# Shaping a nanobody to a small basic protein

The surface our nanobody covers is almost entirely helical, with charged and polar side chains interspersed among hydrophobic ones. It belongs to a small basic protein from bacteria. Nothing here has been tested at the bench: structures and binding effects are all computed.

Target: MGRNKKLRKRVAGLEEQITLHRAKIAHERMESAPDRQLLRKWAKDITVWEKQIARLKAKLPGKGEKK

Starting nanobody: EVQLQASGGGFVQPGGSLRLSCAASGATFSNDLLGWFRQAPGKEREFVSAIDIKRPDVHYYADSVKGRFTISRDNSKNTVYLQMNSLRAEDTATYYCAWIVFEGPINPTDYWGQGTQVTVSS

Structure prediction before any mutation:
């Protein structure tokens, strides 16, 4: 598997994790006593993964200089 | 404007099946989940299931319905389905679909449709 294909596969995996955690947040916030520490943890996880996706995408072709 | 219409509810015996539909119009499909929720009389609304509109193979279920309910999306329409099998009396509720928009990581904006009644009784 080439470098670019491996990078794209990793990005897709992170995007899936973000979606699953958004669904977990949608679920947890509807509980009668939502666990606020868990919601904050999941939000942090999503933020970390979004930053990782940005770093990985910067290594892919099509990232050009823009004015 | 976002418009959501849940349908397909009815009366069924325990062990039976129903299929709910949620038709969405006016929705944009960016960072969005379409979810099913339910509310029984005297109880708070609870989450049932959600599907990623752009990646419909990515979906999530509350533990109480896992293995019995299946969420899916019509490829040609903005319609989401909830197939409910092995129904139990505790599944009796008004079922709602909602379009859930994440503008930030924690506080989504929910757009609710009208509900459909599901009654499971002998």
């Amino acid at each position: 598997m080439g470098r670019n294909k491996k990078l794209r596969k990793r990005v897709a995996g992170l995007e899936e994790q973000i979606t699953l955690h958004r669904a977990k947040i949608a679920h947890e916030r509807m509980e009668s006593a939502p666990d606020r520490q868990l919601l904050r943890k999941w939000a942090k996880d999503i933020t970390v993964w979004e930053k990782q996706i940005a770093r990985l995408k910067a290594k892919l072709p099509g990232k050009g200089e823009k004015k | 404007e976002v418009q959501l219409q849940a349908s397909g509810g009815g009366f069924v015996q325990p062990g039976g099946s129903l299929r709910l539909s949620c038709a969405a119009s006016g929705a944009t499909f960016s960072n969005d989940l379409l979810g099913w929720f339910r509310q029984a009389p005297g109880k708070e609304r609870e989450f049932v299931s959600a599907i990623d509109i752009k990646r419909p193979d990515v979906h999530y279920y509350a533990d109480s319905v896992k293995g019995r309910f299946t969420i899916s999306r019509d490829n040609s329409k903005n319609t989401v389905y909830l197939q409910m099998n092995s129904l139990r009396a505790e599944d009796t509720a008004t079922y709602y679909c909602a379009w859930i928009v994440f503008e930030g990581p924690i506080n989504p904006t929910d757009y609710w449709g009208q509900g459909t009644q599901v009654t499971v009784s002998s």

Residues are numbered sequentially along each chain, without an antibody scheme. Mutations are always in the binder, and each variant is compared with the working design, the best so far.

## 1. I100->D, F102->Y, P108->D, D110->E

Q: In CDR3, I100 grazes target A26 and R29, F102 rests on R22 and I25, P108 meets R29, and D110 forms a salt bridge with it. Should we expect these mutations to improve the binder?

A: No, expect a steep decline. No reliable pose emerges. Acids might seem suited to a basic target, but two replace nonpolar side chains, which may cost more than the charges return.

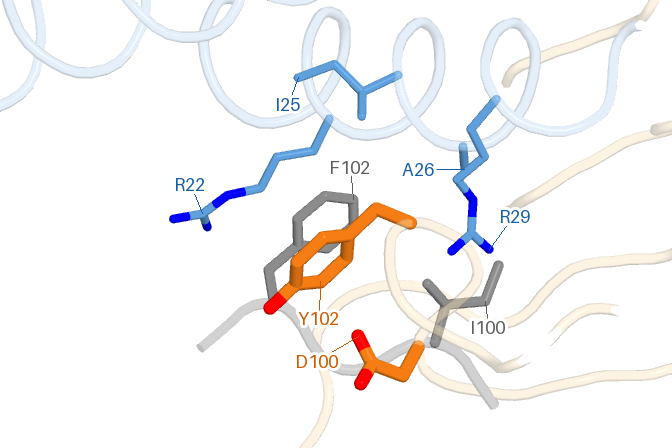
F102->Y and I100->D overlaid near R22, I25, A26 and R29, with old side chains gray, new ones orange and target residues blue. Throughout, dashed lines are the polar contacts of just the one model drawn; a bond that most other predictions lack is treated as absent in the text.

## 2. V58->S, P105->A

Q: V58 in CDR2 lies against target E16, T19 and L20, and P105 against A43. What is this pair likely to do to binding?

A: Likely diminish it. The placement becomes uncertain. Serine offers less hydrophobic surface and alanine loosens the loop, so either could be responsible.

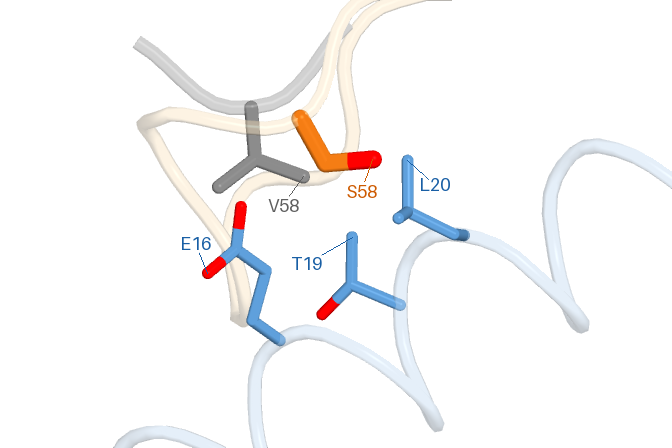
V58->S overlaid beside target E16, T19 and L20.

## 3. I106->Q

Q: I106 in CDR3 touches target A43. Is glutamine a gain-of-affinity substitution?

A: No, it reduces predicted affinity, and the pose is unreliable. An alanine side chain offers the amide no hydrogen bond, so this spot probably prefers hydrocarbon.

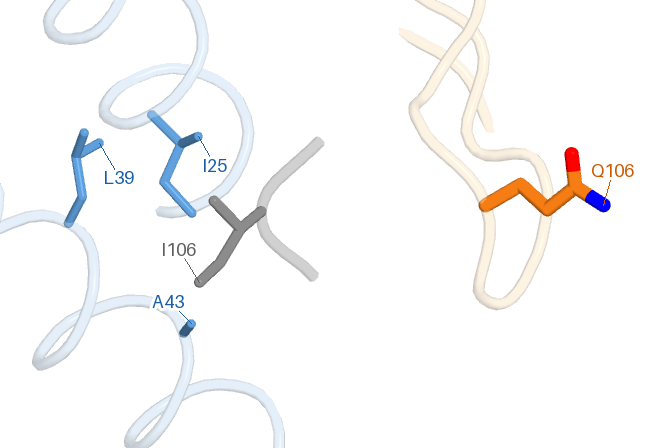
I106->Q overlaid near target I25, L39 and A43.

## 4. V58->I, H59->M, I106->L, P108->L

Q: V58 covers target E16, T19 and L20, H59 skims L20, I106 meets A43 and P108 meets R29. What do these mutations do to affinity?

A: They raise it, by prediction, and all four enter the working design. I58 and M59 keep the same partners. L106 reaches I25, L39 and A43, while L108 covers I25, A26 and R29. P105 gains I46, though F102 loses I25. Broader hydrophobic coverage plausibly helps, but no single mutation can take the credit.

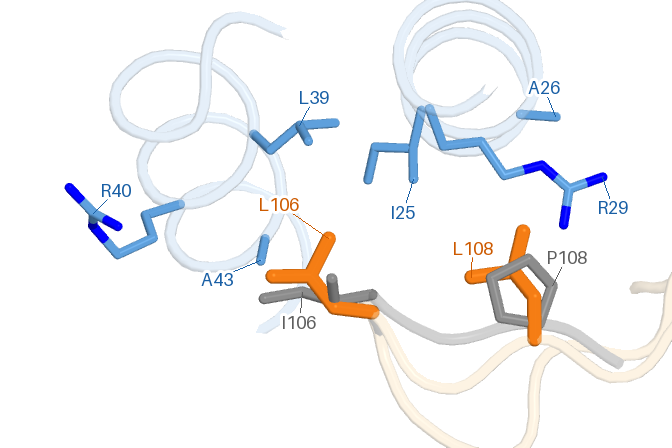
I106->L and P108->L among target I25, A26, R29, L39 and A43.

## 5. L33->I, I100->R, F102->Y, D110->N

Q: L33 in CDR1 sits on target R22 and A23, I100 brushes A26 and R29, F102 contacts R22, and D110 pairs with R29. Would this variant bind less well than the working design?

A: Yes, far less well in the model, with no dependable pose. R100 brings positive charge toward R29 just as the neighboring acid disappears, one possible cause among several.

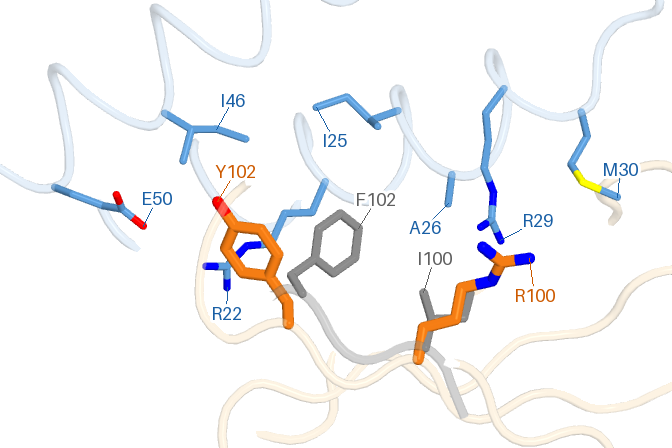
F102->Y and I100->R overlaid near target R22, A26 and R29.

## 6. N31->V, R55->G, F102->E, D110->N

Q: N31 makes a backbone-mediated hydrogen bond with target R22, which F102 also touches. R55 and D110 form salt bridges with E15 and R29. Does this variant bind less or more avidly?

A: Much less avidly, the prediction says, and no clear pose forms. Removing two salt bridges and an aromatic contact at once may be too much.

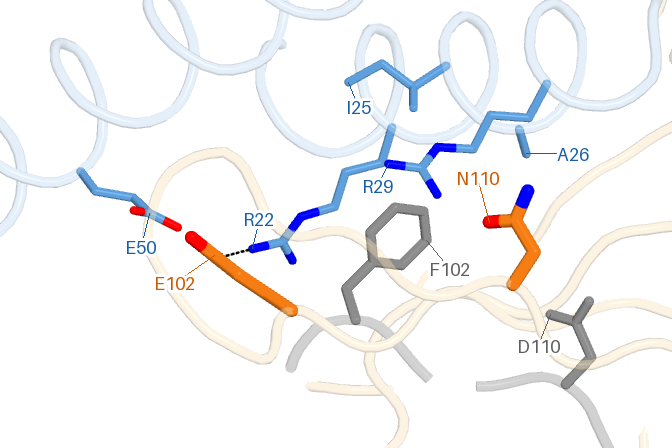
F102->E and D110->N near target R22, I25 and R29.

## 7. R55->F, I100->L, L106->Y, D110->G

Q: R55 and D110 pair with target E15 and R29, I100 lies just within reach of A26 and R29, and L106 nestles against I25, L39 and A43. Should we expect an improvement?

A: No, expect a large decline, without a trustworthy pose. Both salt bridges go, and tyrosine may crowd the space leucine fills.

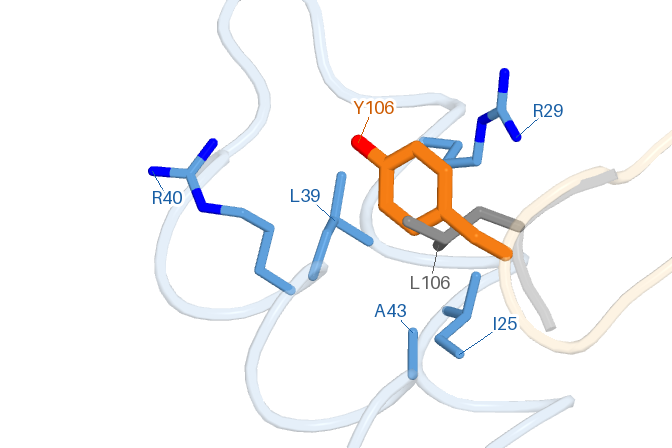
L106->Y beside target I25, L39 and A43.

## 8. I58->K

Q: I58 rests on target E16, T19 and L20. What is lysine likely to do to binding?

A: Likely diminish it sharply. The binder finds no convincing placement. Lysine could in principle pair with E16, but compact hydrophobic cover for T19 and L20 appears to matter more.

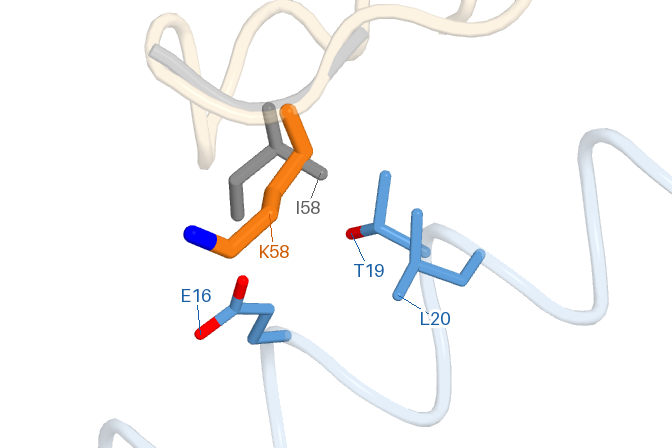
I58->K overlaid beside target E16, T19 and L20.

## 9. N31->D, L33->Y, D52->T, P105->A

Q: N31 and L33 contact target R22, with L33 also on A23. D52 in CDR2 hydrogen-bonds to T19, and P105 touches A43 and I46. Is this a gain-of-affinity combination?

A: No, predicted affinity falls a long way, and the pose is unresolved. A bulky ring at 33 or a disturbed hydrogen bond at 52 could each contribute.

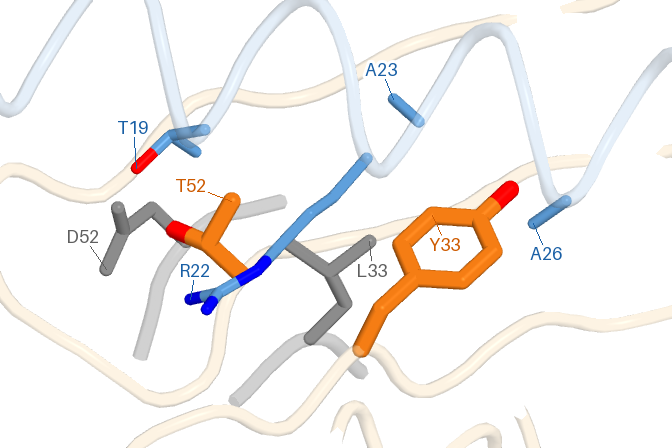
L33->Y and D52->T near target T19, R22 and A23.

## 10. D52->S, L106->I

Q: D52 hydrogen-bonds to target T19, and L106 spans I25, L39 and A43. What does this pair do to affinity?

A: It lowers the computed affinity. S52 loses the hydrogen bond and hardly reaches T19. I106 gives up I25, which F102 regains, and adds a backbone hydrogen bond with R29. Those gains apparently fail to cover the losses.

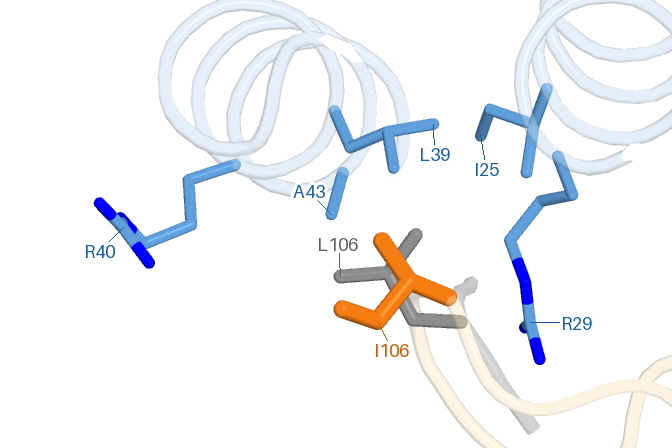
L106->I among target I25, R29, L39 and A43.

## 11. D52->L, L108->F

Q: D52 holds target T19, while L108 lies across I25, A26 and R29. Would this variant bind less well?

A: Yes, it is predicted to bind much less well, and no pose is credible. Leucine cannot replace aspartate's hydrogen bond, and phenylalanine may fit poorly against the helix.

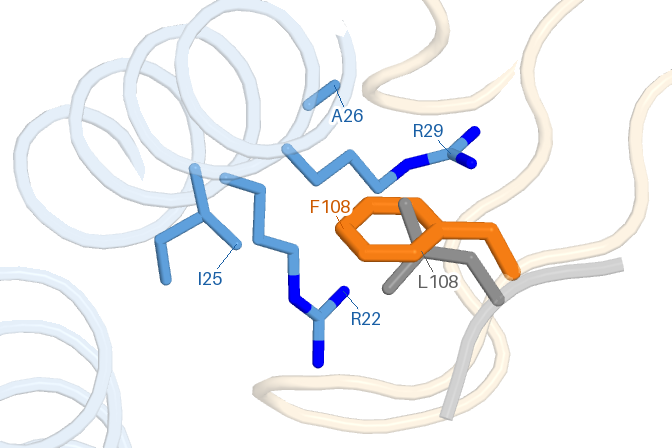
L108->F near target R22, I25, A26 and R29.

## 12. L33->I

Q: L33 leans on target R22 and A23. Does its isomer bind less or more avidly?

A: Far less avidly, as modelled. I33 keeps both partners, and the only contact lost is between P105 and target I46, which hardly explains so large a drop. Branching nearer the backbone may disturb the fit. This mutation could also have contributed to variant 5's decline.

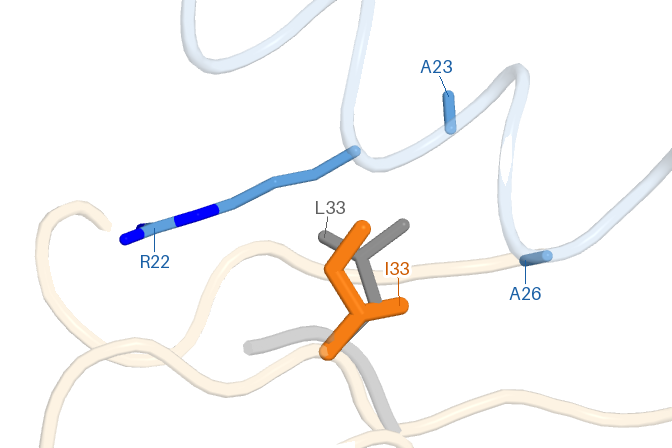
L33->I beside target R22, A23 and A26, with the old binder overlaid on the new pose.

## 13. I100->A, F102->T

Q: I100 lightly touches target A26 and R29, and F102 lies against R22. Should we expect smaller side chains to improve the binder?

A: No, expect a severe decline, with no settled pose. Trimming both probably removes packing that supports CDR3 against the helix.

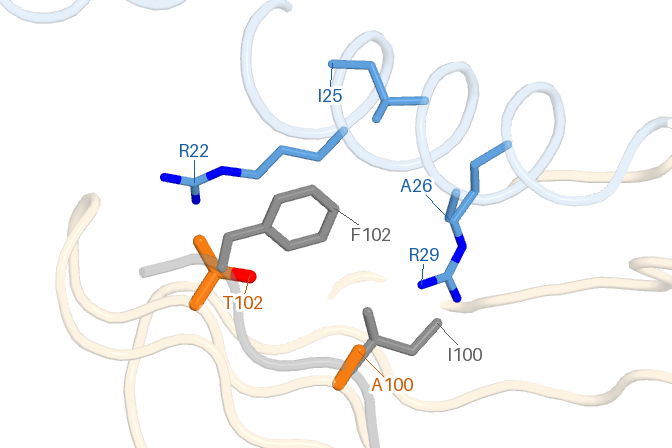
F102->T and I100->A overlaid near target R22, I25, A26 and R29.

## 14. D32->A, L34->Q

Q: Neither CDR1 residue makes steady contact with the target. What is this pair likely to do to binding?

A: Likely enhance it, and both mutations join the working design. The new residues make no steady contact either, so the interface does not explain the gain. An indirect effect on loop shape is possible.

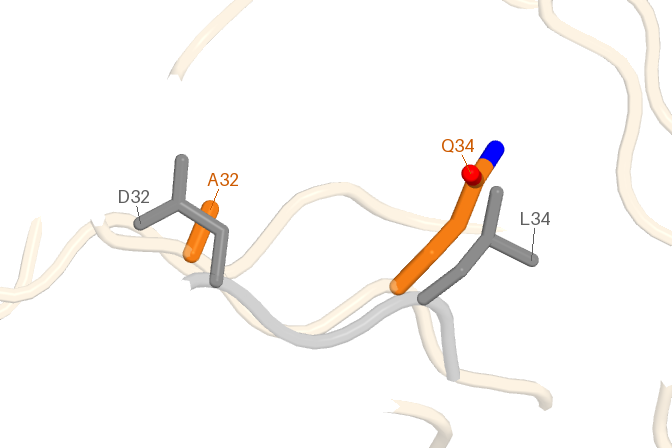
D32->A and L34->Q, with no target residue close enough to draw.

## 15. D110->F

Q: D110 in CDR3 forms a salt bridge with target R29. Is phenylalanine a gain-of-affinity substitution?

A: Yes, predicted affinity improves, and we keep it. F110 settles against A26 and M30, while L106 gains a backbone hydrogen bond with R29 and loses a contact with R40. Covering nonpolar surface seems worth more than the salt bridge. The earlier E, N and G replacements offered no such cover, though all came with other mutations.

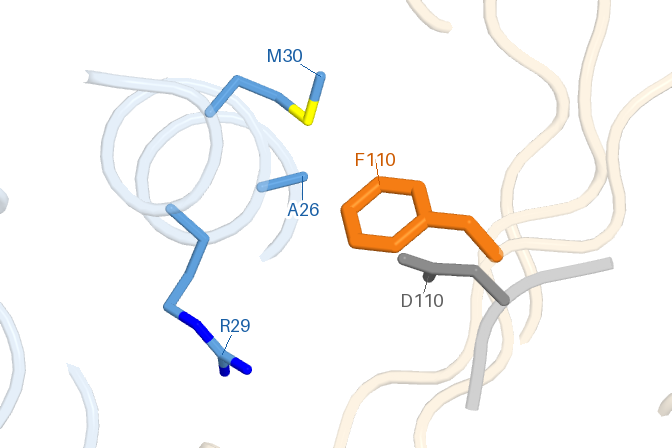
D110->F beside target A26, R29 and M30.

## 16. F102->Y, L108->Y

Q: F102 contacts target R22, and L108 covers I25, A26 and R29. What do two tyrosines do to affinity?

A: They lower it in the model. Y102 adds a hydrogen bond to R22, but Y108 trades A26 and R29 for R22. Farther away, Y60 gains L20 but loses its hydrogen bond to H27, R55 loses one to the A12 backbone, and R45 leaves M30. The larger side chains may nudge the whole binder out of position.

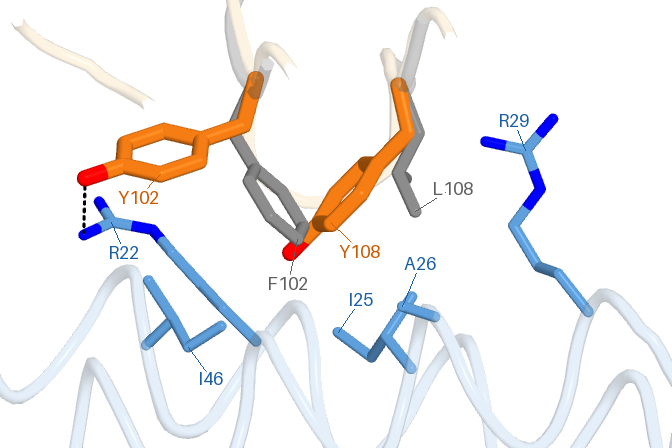
L108->Y and F102->Y near target R22, I25, A26 and R29.

## 17. N31->F

Q: N31 now only skims target R22. Would phenylalanine here bind less well?

A: No, about as well by prediction, so N31 stays. F31 makes equally marginal contact, suggesting that this position sits at the rim.

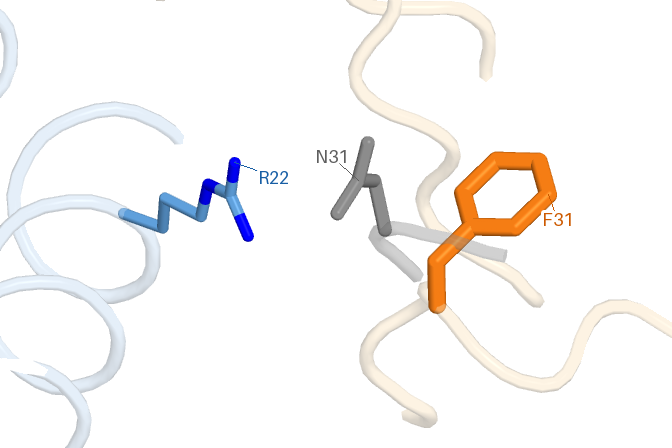
N31->F near target R22.

## 18. D52->F

Q: D52 both presses against and hydrogen-bonds to target T19. Does phenylalanine here bind less or more avidly?

A: The model says much less avidly. F52 still touches T19, but the hydrogen bond is gone. Together with the declines of variants carrying T, S or L, this suggests that aspartate's reach and polarity both matter.

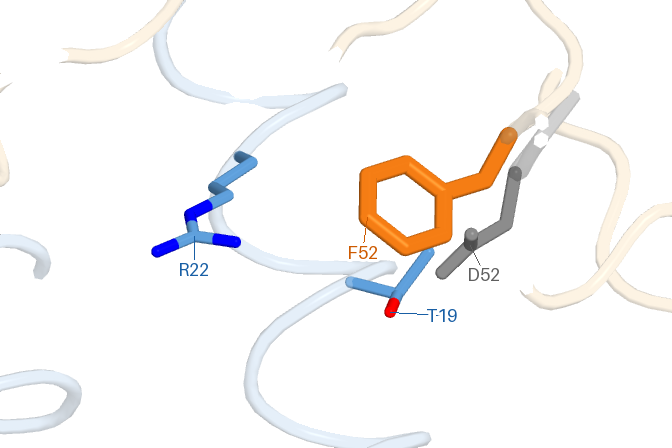
D52->F beside target T19 and R22.

## What this target wants

The best design is variant 15, carrying D32->A, L34->Q, V58->I, H59->M, I106->L, P108->L and D110->F. It is predicted to bind far better than the start, with moderate confidence in its interface.

Final nanobody: EVQLQASGGGFVQPGGSLRLSCAASGATFSNALQGWFRQAPGKEREFVSAIDIKRPDIMYYADSVKGRFTISRDNSKNTVYLQMNSLRAEDTATYYCAWIVFEGPLNLTFYWGQGTQVTVSS

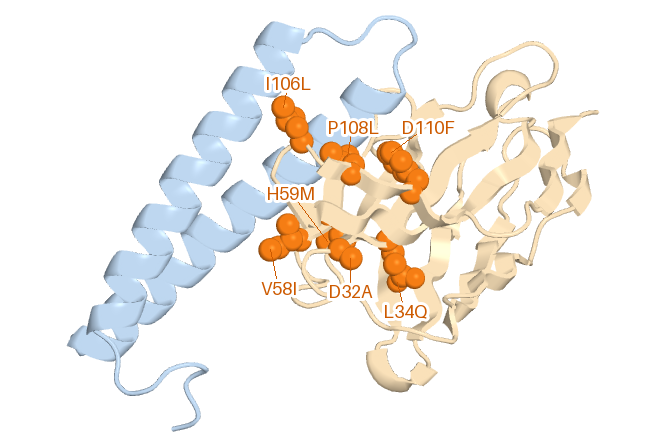
The final complex, with the target pale blue, the binder pale orange and mutated side chains as orange spheres.

The predictions favor hydrophobic coverage from CDR3: leucines at 106 and 108 over target I25, A26, L39 and A43, and phenylalanine at 110 on A26 and M30. I100, F102 and P105 complete this surface, though none is tested alone. Framework F37, R45, W112, F47 and Y60, never varied, meet target M30 and H27.

Farther along the helix, the predictions favor leucine at 33, an aliphatic side chain at 58, and aspartate at 52 to hydrogen-bond with target T19. R55 pairs with target E15, although its own contribution is never isolated.

They disfavor lysine at 58, glutamine at 106, isoleucine at 33 and phenylalanine at 52, and less directly, aromatic rings at 108. Despite the target's positive charge, well-fitted nonpolar contact looks more promising than added acids.